Client: The target is a fungal DUF7709 domain-containing protein, possibly just one domain of it: MSSLASVNNKIAGGGQSFPEIALADGSKVQTGTVGALLHNIRQYDELSDDAVAEREQLEKDMELAIPTLVKVGFFDLFGSDEWLAGASKGRRFLGQKAKDMGV

The starting minibinder is: SSKVEEIKKALVEKAKEIMKNGGPNIDPVLIRMIKILKKKNLDRDDRFEILEYIYDYFKELVKQ

Predicted starting complex, target first:
């Protein structure tokens, strides 16, 4: 299981990393999370049917983002059912998992 | 619509500023987008269009 930081840093380029920032209530959020999620959704949608291990890893990585997305208000803008409404397998996974978590 | 295009333009200008100052950290752009979209009463398709546009813009910048 990768940390959220390591998941997000895959899209930072050239060995760069995304910092954490603090919210007003003292909690911390990992930056880069929305961009990494959108990248992972596209990767998920492009996987062949037999790429089982890769699919499972992307599912874990996408699920790892959900608490941070809740903290920043992402699901207030795009509700779980809105993610489910389209044909994208990755968007549908995200929406269903968030819905299962009560988001 | 012209409202969607105005929002895209504003977010692209913010993205350019962030790239000059801090590299590929897209989250400040996306947080600002969330705040703007919550205030504008855009429908779902427009909100997804803006999200995907800004992601594609940032993705191309990072590849360079």
């Amino acid at each position: 299981m990768s940390s959220l930081a390591s998941v997000n840093n895959k899209i930072a380029g050239g060995g760069q990393s995304f910092p954490e920032i603090a919210l007003a209530d003292g909690s911390k959020v990992q930056t880069g999370t929305v961009g990494a999620l959108l990248h992972n959704i596209r990767q998920y949608d492009e996987l062949s049917d037999d790429a089982v291990a890769e699919r499972e890893q992307l599912e874990k990585d996408m699920e790892l983002a959900i608490p941070t997305l809740v903290k920043v208000g992402f699901f207030d803008l795009f509700g779980s059912d809105e993610w489910l409404a389209g044909a994208s397998k990755g968007r549908r996974f995200l929406g269903q998992k968030a819905k299962d978590m009560g988001v | 619509s012209s409202k969607v295009e105005e929002i895209k333009k504003a977010l692209v200008e913010k993205a350019k500023e962030i790239m000059k100052n801090g590299g590929p950290n897209i989250d400040p752009v996306l947080i600002r987008m969330i705040k703007i979209l919550k205030k504008k009463n855009l429908d779902r398709d427009d909100r997804f269009e803006i999200l995907e546009y800004i992601y594609d813009y940032f993705k191309e910048l990072v590849k360079q």

Consultant: All structures here, and all verdicts on whether binding rises, falls or holds, come from computation rather than measurement.

Client: What do D27H, R47W and F48V do together?

Consultant: The modelled interaction gets much weaker, with no reliable pose. In the starting binder, Asp27 hydrogen-bonds to the backbone of target Gly32, Arg47 pairs with target Glu82, and Phe48 rests against the target's Phe78 and Trp83. The candidate gives up two charges and an aromatic ring, and any of those losses could matter.

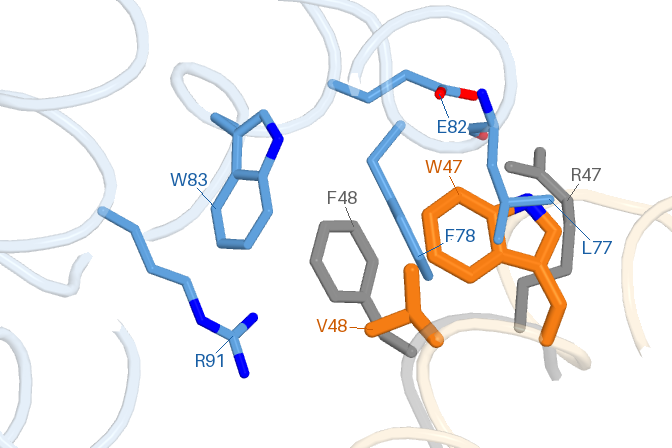
R47W and F48V, overlaid on the earlier pose near target Phe78, Glu82 and Trp83, with old side chains gray, new ones orange and target residues blue. These views use one predicted model apiece and draw its polar contacts as dashes; the text counts only contacts that most of the models share.

Client: How about L37V, R47Y and Y55F?

Consultant: The predicted interaction weakens, and the binder cannot be placed with confidence. Valine shortens the side chain touching target Leu77, tyrosine lacks Arg47's charge, and phenylalanine removes the Tyr55 hydroxyl, the likely source of a hydrogen bond to target His39's backbone.

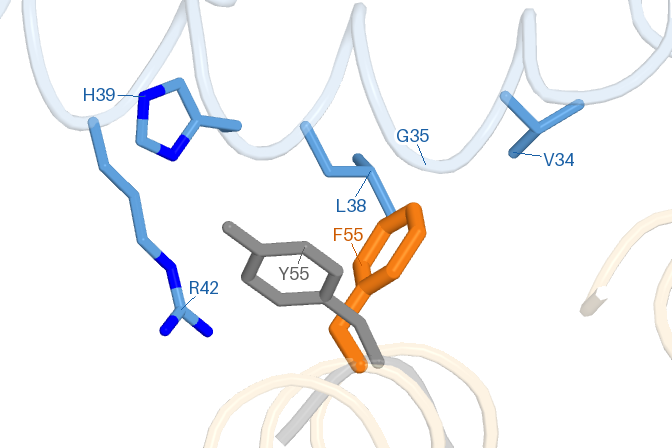
Y55F, overlaid on the earlier pose beside target Gly35, Leu38, His39 and Arg42.

Client: And I7L, L51I and E52A?

Consultant: They leave the modelled interaction much weaker and the pose uncertain. Binder Ile7 has no steady target contact, while Leu51 touches target Leu38 and Phe78. Glu52 forms salt bridges with target Arg42 and Arg91, which alanine cannot do. That is a plausible cause, though not an isolated one.

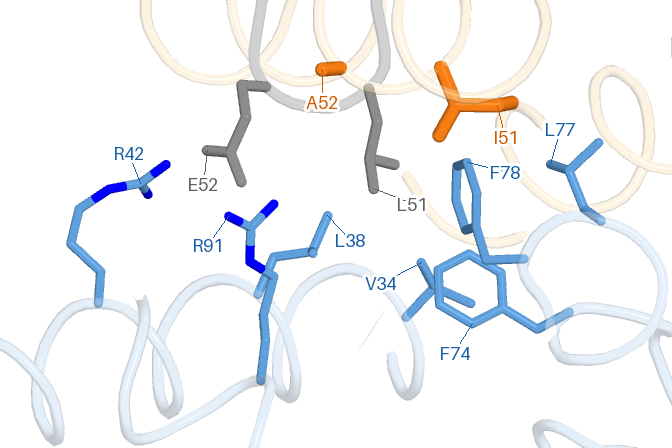
L51I and E52A near target Leu38, Arg42, Phe78 and Arg91.

Client: What happens with K38N and D56Q?

Consultant: The computed interaction is far weaker, with no dependable pose. Neutral amides replace both Lys38, which pairs with target Asp76, and Asp56, which pairs with target Arg42. Their effects cannot be separated.

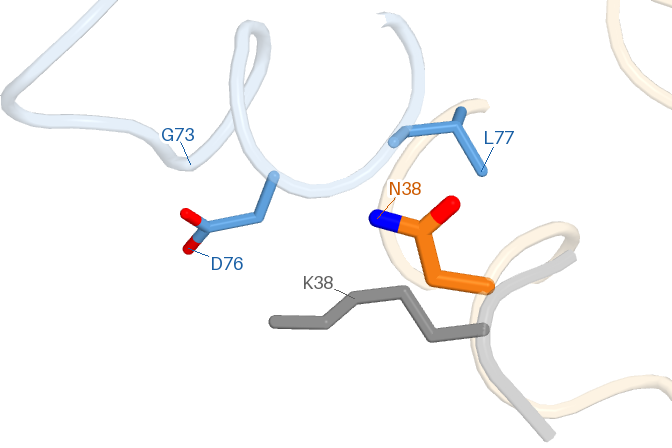
K38N, overlaid on the earlier pose near target Gly73, Asp76 and Leu77.

Client: What about D27Q alone?

Consultant: The modelled interaction gets weaker, and the pose becomes unreliable. Binder Asp27, early in the second helix, lies against target Thr31 and bonds to Gly32's backbone. A short carboxylate suits exposed backbone NH groups, so glutamine may be too long, miss the charge, or both.

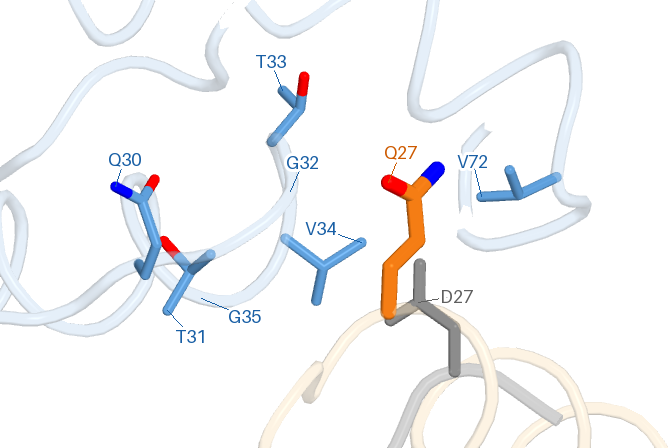
D27Q beside target Thr31, Gly32, Thr33 and Val34.

Client: How do E52K and D56E fare?

Consultant: The predicted interaction weakens sharply, and no convincing pose emerges. Both original acids, on the binder's third helix, pair with target Arg42, and Glu52 also reaches Arg91. Lysine probably repels those arginines, although lengthening the acid at 56 may also hurt.

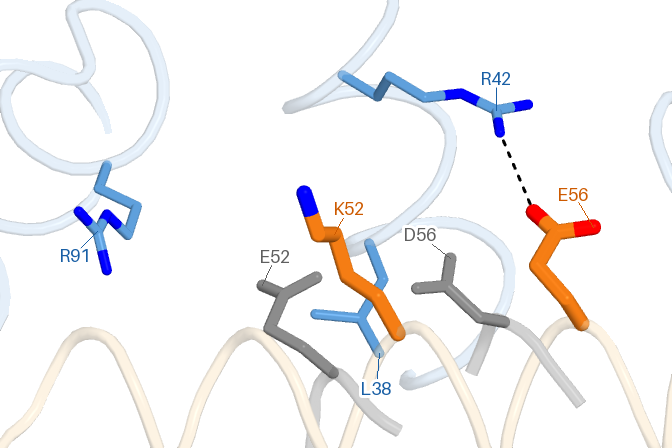
E52K and D56E near target Arg42 and Arg91.

Client: And F48W?

Consultant: The modelled interaction gets much stronger, making this the current lead. Trp48 keeps phenylalanine's contacts with target Phe78, Trp83 and Arg91 and trades Glu82 for Phe74. Its larger ring probably fills this aromatic patch better. The pose also shifts: binder Asn25 bonds to target Thr31 and Asp27 to Val34's backbone, while Leu51 leaves target Leu38 and Phe78.

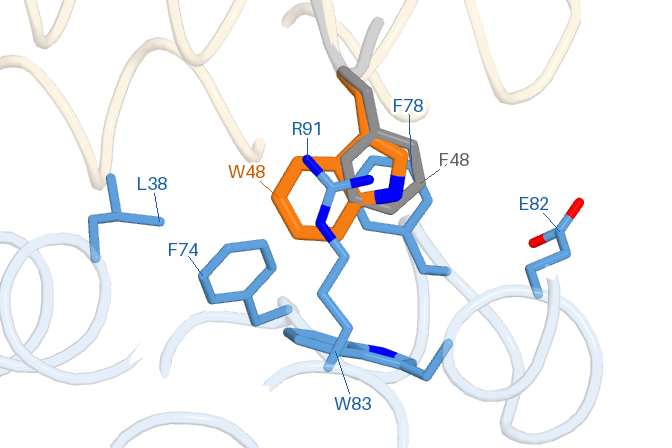
F48W among target Phe74, Phe78, Trp83 and Arg91.

Client: On that lead, what do L37T, W48L and Y55W give?

Consultant: A much weaker modelled interaction. Binder Thr37 still touches target Leu77, but Leu48 loses the aromatic patch and only grazes Glu82. In a shifted pose, Trp55 reaches target Trp83 and Arg91, while binder Ile34 leaves Val72 and Gly73. A large ring at 55 apparently does not compensate for these losses.

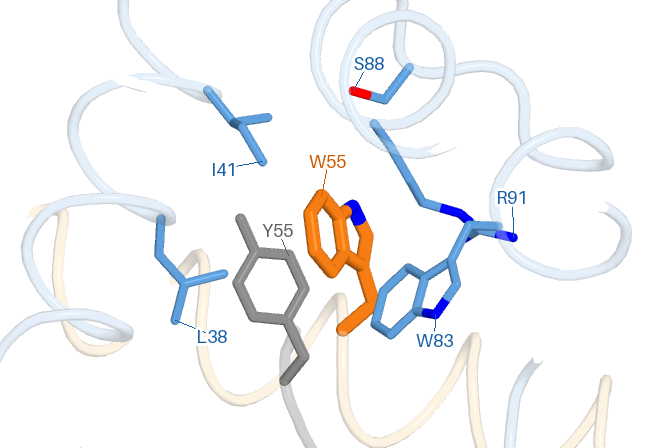
Y55W near target Leu38, Ile41, Trp83 and Arg91, with the old binder overlaid on the new pose.

Client: What about L51I with E52D?

Consultant: The predicted interaction strengthens, and both mutations join the lead. Ile51 adds target Leu38 and Phe78 to leucine's Phe74 contact. Asp52 pairs with target Arg42 and Arg91, where the lead's glutamate reached only Arg91. Either could explain the gain. L51I also appeared in a weaker candidate, but with the acid at 52 removed and before Trp48 arrived.

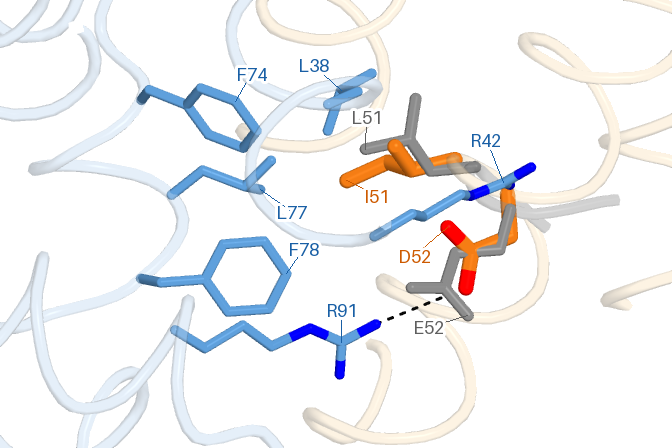
L51I and E52D near target Leu38, Arg42, Phe74, Phe78 and Arg91.

Client: How do N25S, P28L and K38A compare?

Consultant: The modelled interaction gets weaker. Ala38 loses lysine's packing and salt bridge with target Asp76 and only brushes Leu77. Ser25, in a binder loop, loses a faint contact, and Leu28 just reaches target Ile21. Lost bulk at 38 is a reasonable suspect.

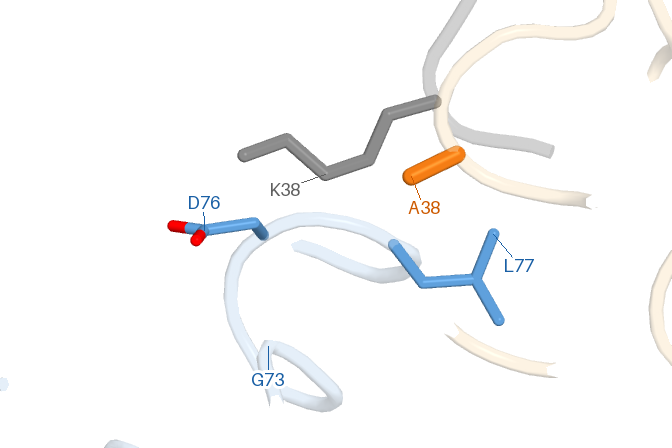
K38A beside target Gly73, Asp76 and Leu77.

Client: And K38F, W48E and Y55T?

Consultant: The computed interaction becomes far weaker, without a trustworthy pose. Glutamate puts a charge where Trp48 met the target's aromatic rings. Threonine removes the ring lying across target Gly35, Leu38 and Arg42, and Phe38 cannot pair with target Asp76. All three could contribute.

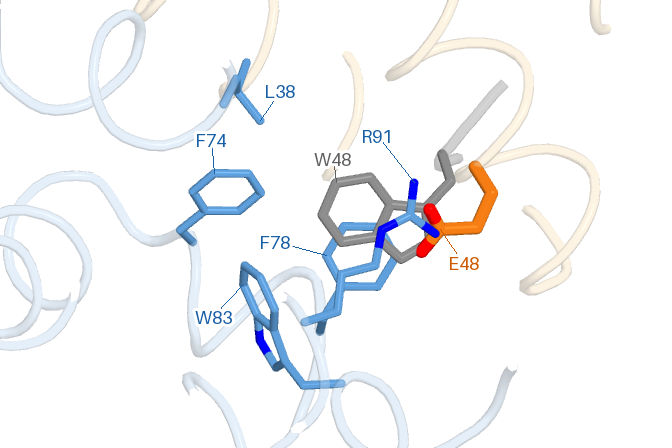
W48E, overlaid on the earlier pose among target Phe74, Phe78, Trp83 and Arg91.

Client: What comes of G22H, P28L and R47K?

Consultant: A stronger modelled interaction, so all three are kept. Lys47 preserves arginine's salt bridge to target Glu82, its bond to Leu77's backbone and its packing on Leu77 and Phe78. His22 has no steady target contact. Leu28 now rests on target Ile21, which may help, but P28L was also in a weaker candidate and cannot take sole credit.

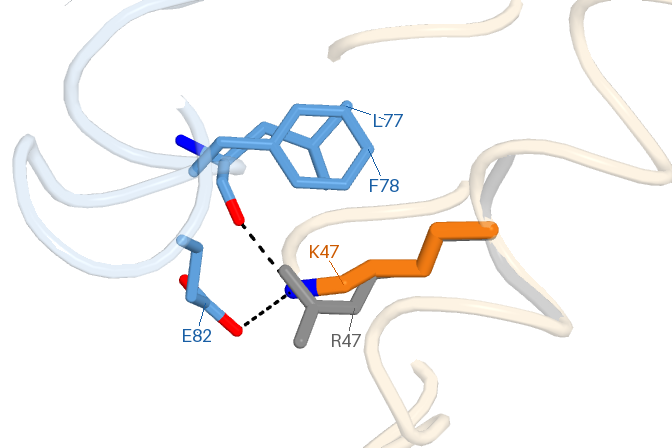
R47K near target Leu77, Phe78 and Glu82, with the old binder overlaid on the new pose.

Client: What do K38L and F58A do?

Consultant: The modelled interaction gets stronger, and this becomes the current lead. Binder Leu38 gives up the salt bridge but still lies against target Asp76 and Leu77, suggesting that packing can suffice here. Tyr55 gains a hydrogen bond to target Gly35's backbone. Position 58 has no steady target contact before or after, so contacts don't explain any part it plays.

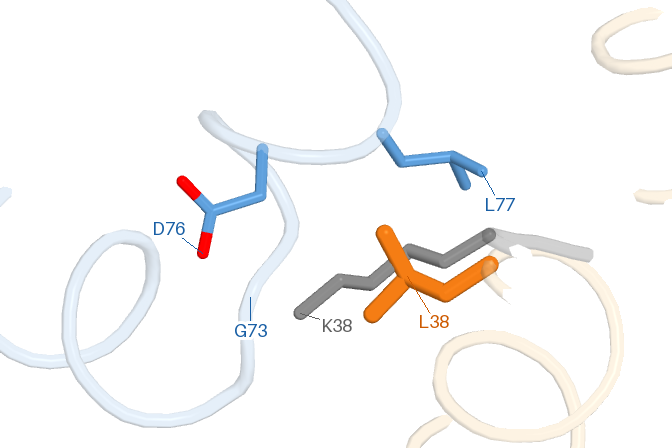
K38L beside target Gly73, Asp76 and Leu77.

Client: How about N25G with L30Q?

Consultant: The predicted interaction is much weaker. Gly25 loses a light touch on target Thr31. Gln30 keeps target Val34 but loses Leu38, and it bonds to Gly35's backbone while binder Asp27 and Tyr55 lose their bonds there. A polar group may disrupt this site, and glycine may loosen the loop.

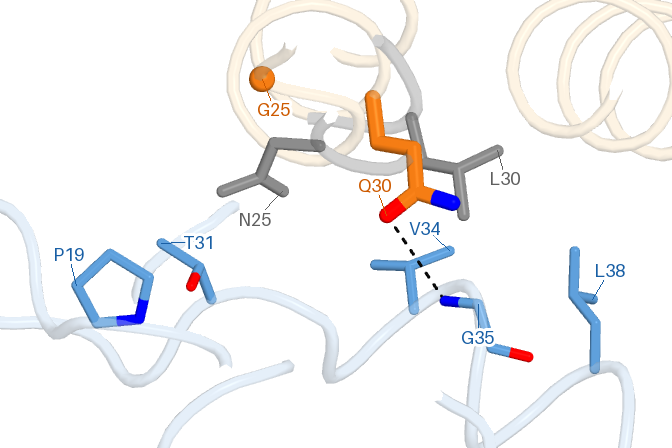
L30Q and N25G near target Thr31, Val34, Gly35 and Leu38.

Client: And N25P with L38F?

Consultant: Together they greatly weaken the modelled interaction, even though Pro25 packs against target Ile21 and Thr31. Binder Phe38 keeps target Leu77 but loses Asp76, and Tyr55 loses its bond to Gly35. The ring may fit poorly, or proline may strain the loop.

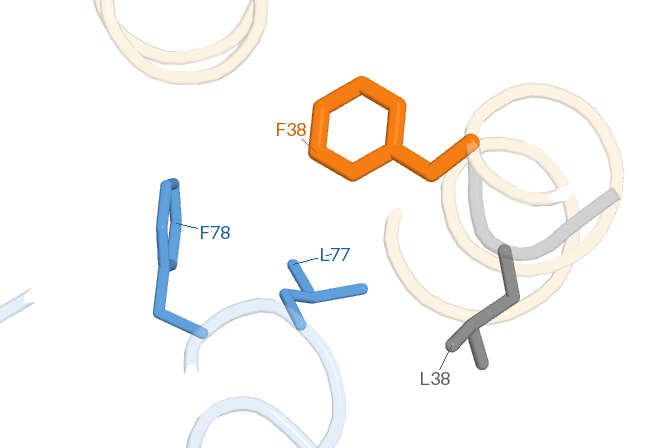
L38F near target Leu77 and Phe78, with the old binder overlaid on the new pose.

Client: What about D27E, L38V and K47L?

Consultant: The modelled interaction gets much weaker, with no reliable pose. The lead's Asp27 bonds along the target backbone from Gly32 to Gly35, an arrangement that a longer acid may not fit. Valine also shortens the side chain at binder position 38, and Leu47 cannot pair with target Glu82.

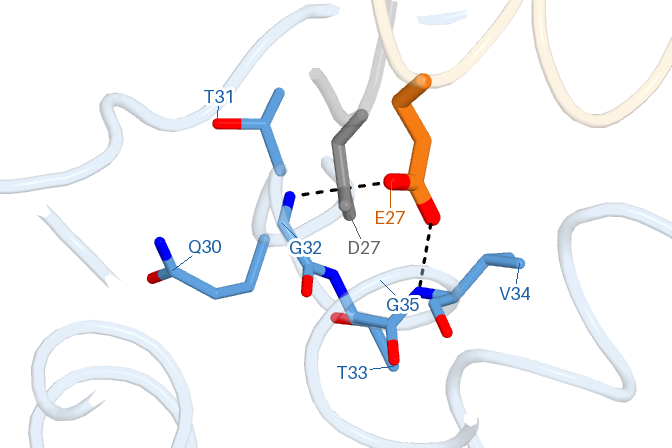
D27E beside target Thr31, Gly32, Thr33, Val34 and Gly35.

Client: Which design is best overall?

Consultant: The current lead, carrying G22H, P28L, K38L, R47K, F48W, L51I, E52D and F58A. Its modelled interaction is much stronger than the starting binder's, and its interface is confidently predicted.

Its sequence is: SSKVEEIKKALVEKAKEIMKNHGPNIDLVLIRMIKILLKKNLDRDDKWEIIDYIYDYAKELVKQ

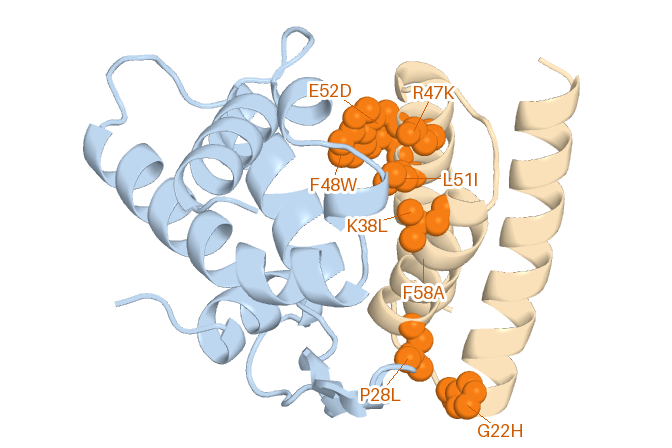
The whole final complex, with the target pale blue, the binder pale orange and side chains that differ from the start as orange spheres.

Client: So what does this target want from a binder?

Consultant: The predictions favor tryptophan at binder position 48, against the target's Phe74, Phe78, Trp83 and Arg91, and a short acid at 27, against the backbone from Gly32 to Gly35. Single mutations support those two choices.

The rest is inferred from contacts and combined mutations. Aliphatic side chains at binder positions 30, 34, 37, 38 and 51 cover the target's Val34, Leu38, Phe74, Leu77 and Phe78. Tyrosine at 55 lies over target Gly35 and Leu38. A positive charge at 47 meets target Glu82, while acids at 52 and 56 meet Arg42, with 52 also reaching Arg91.

The predictions argue against lengthening Asp27, shrinking the ring at 48, replacing Tyr55, or losing the charges at 47, 52 and 56. They also caution against a polar residue at 30, a small or aromatic one at 38, and replacing Asn25, although none of these last changes is tested alone.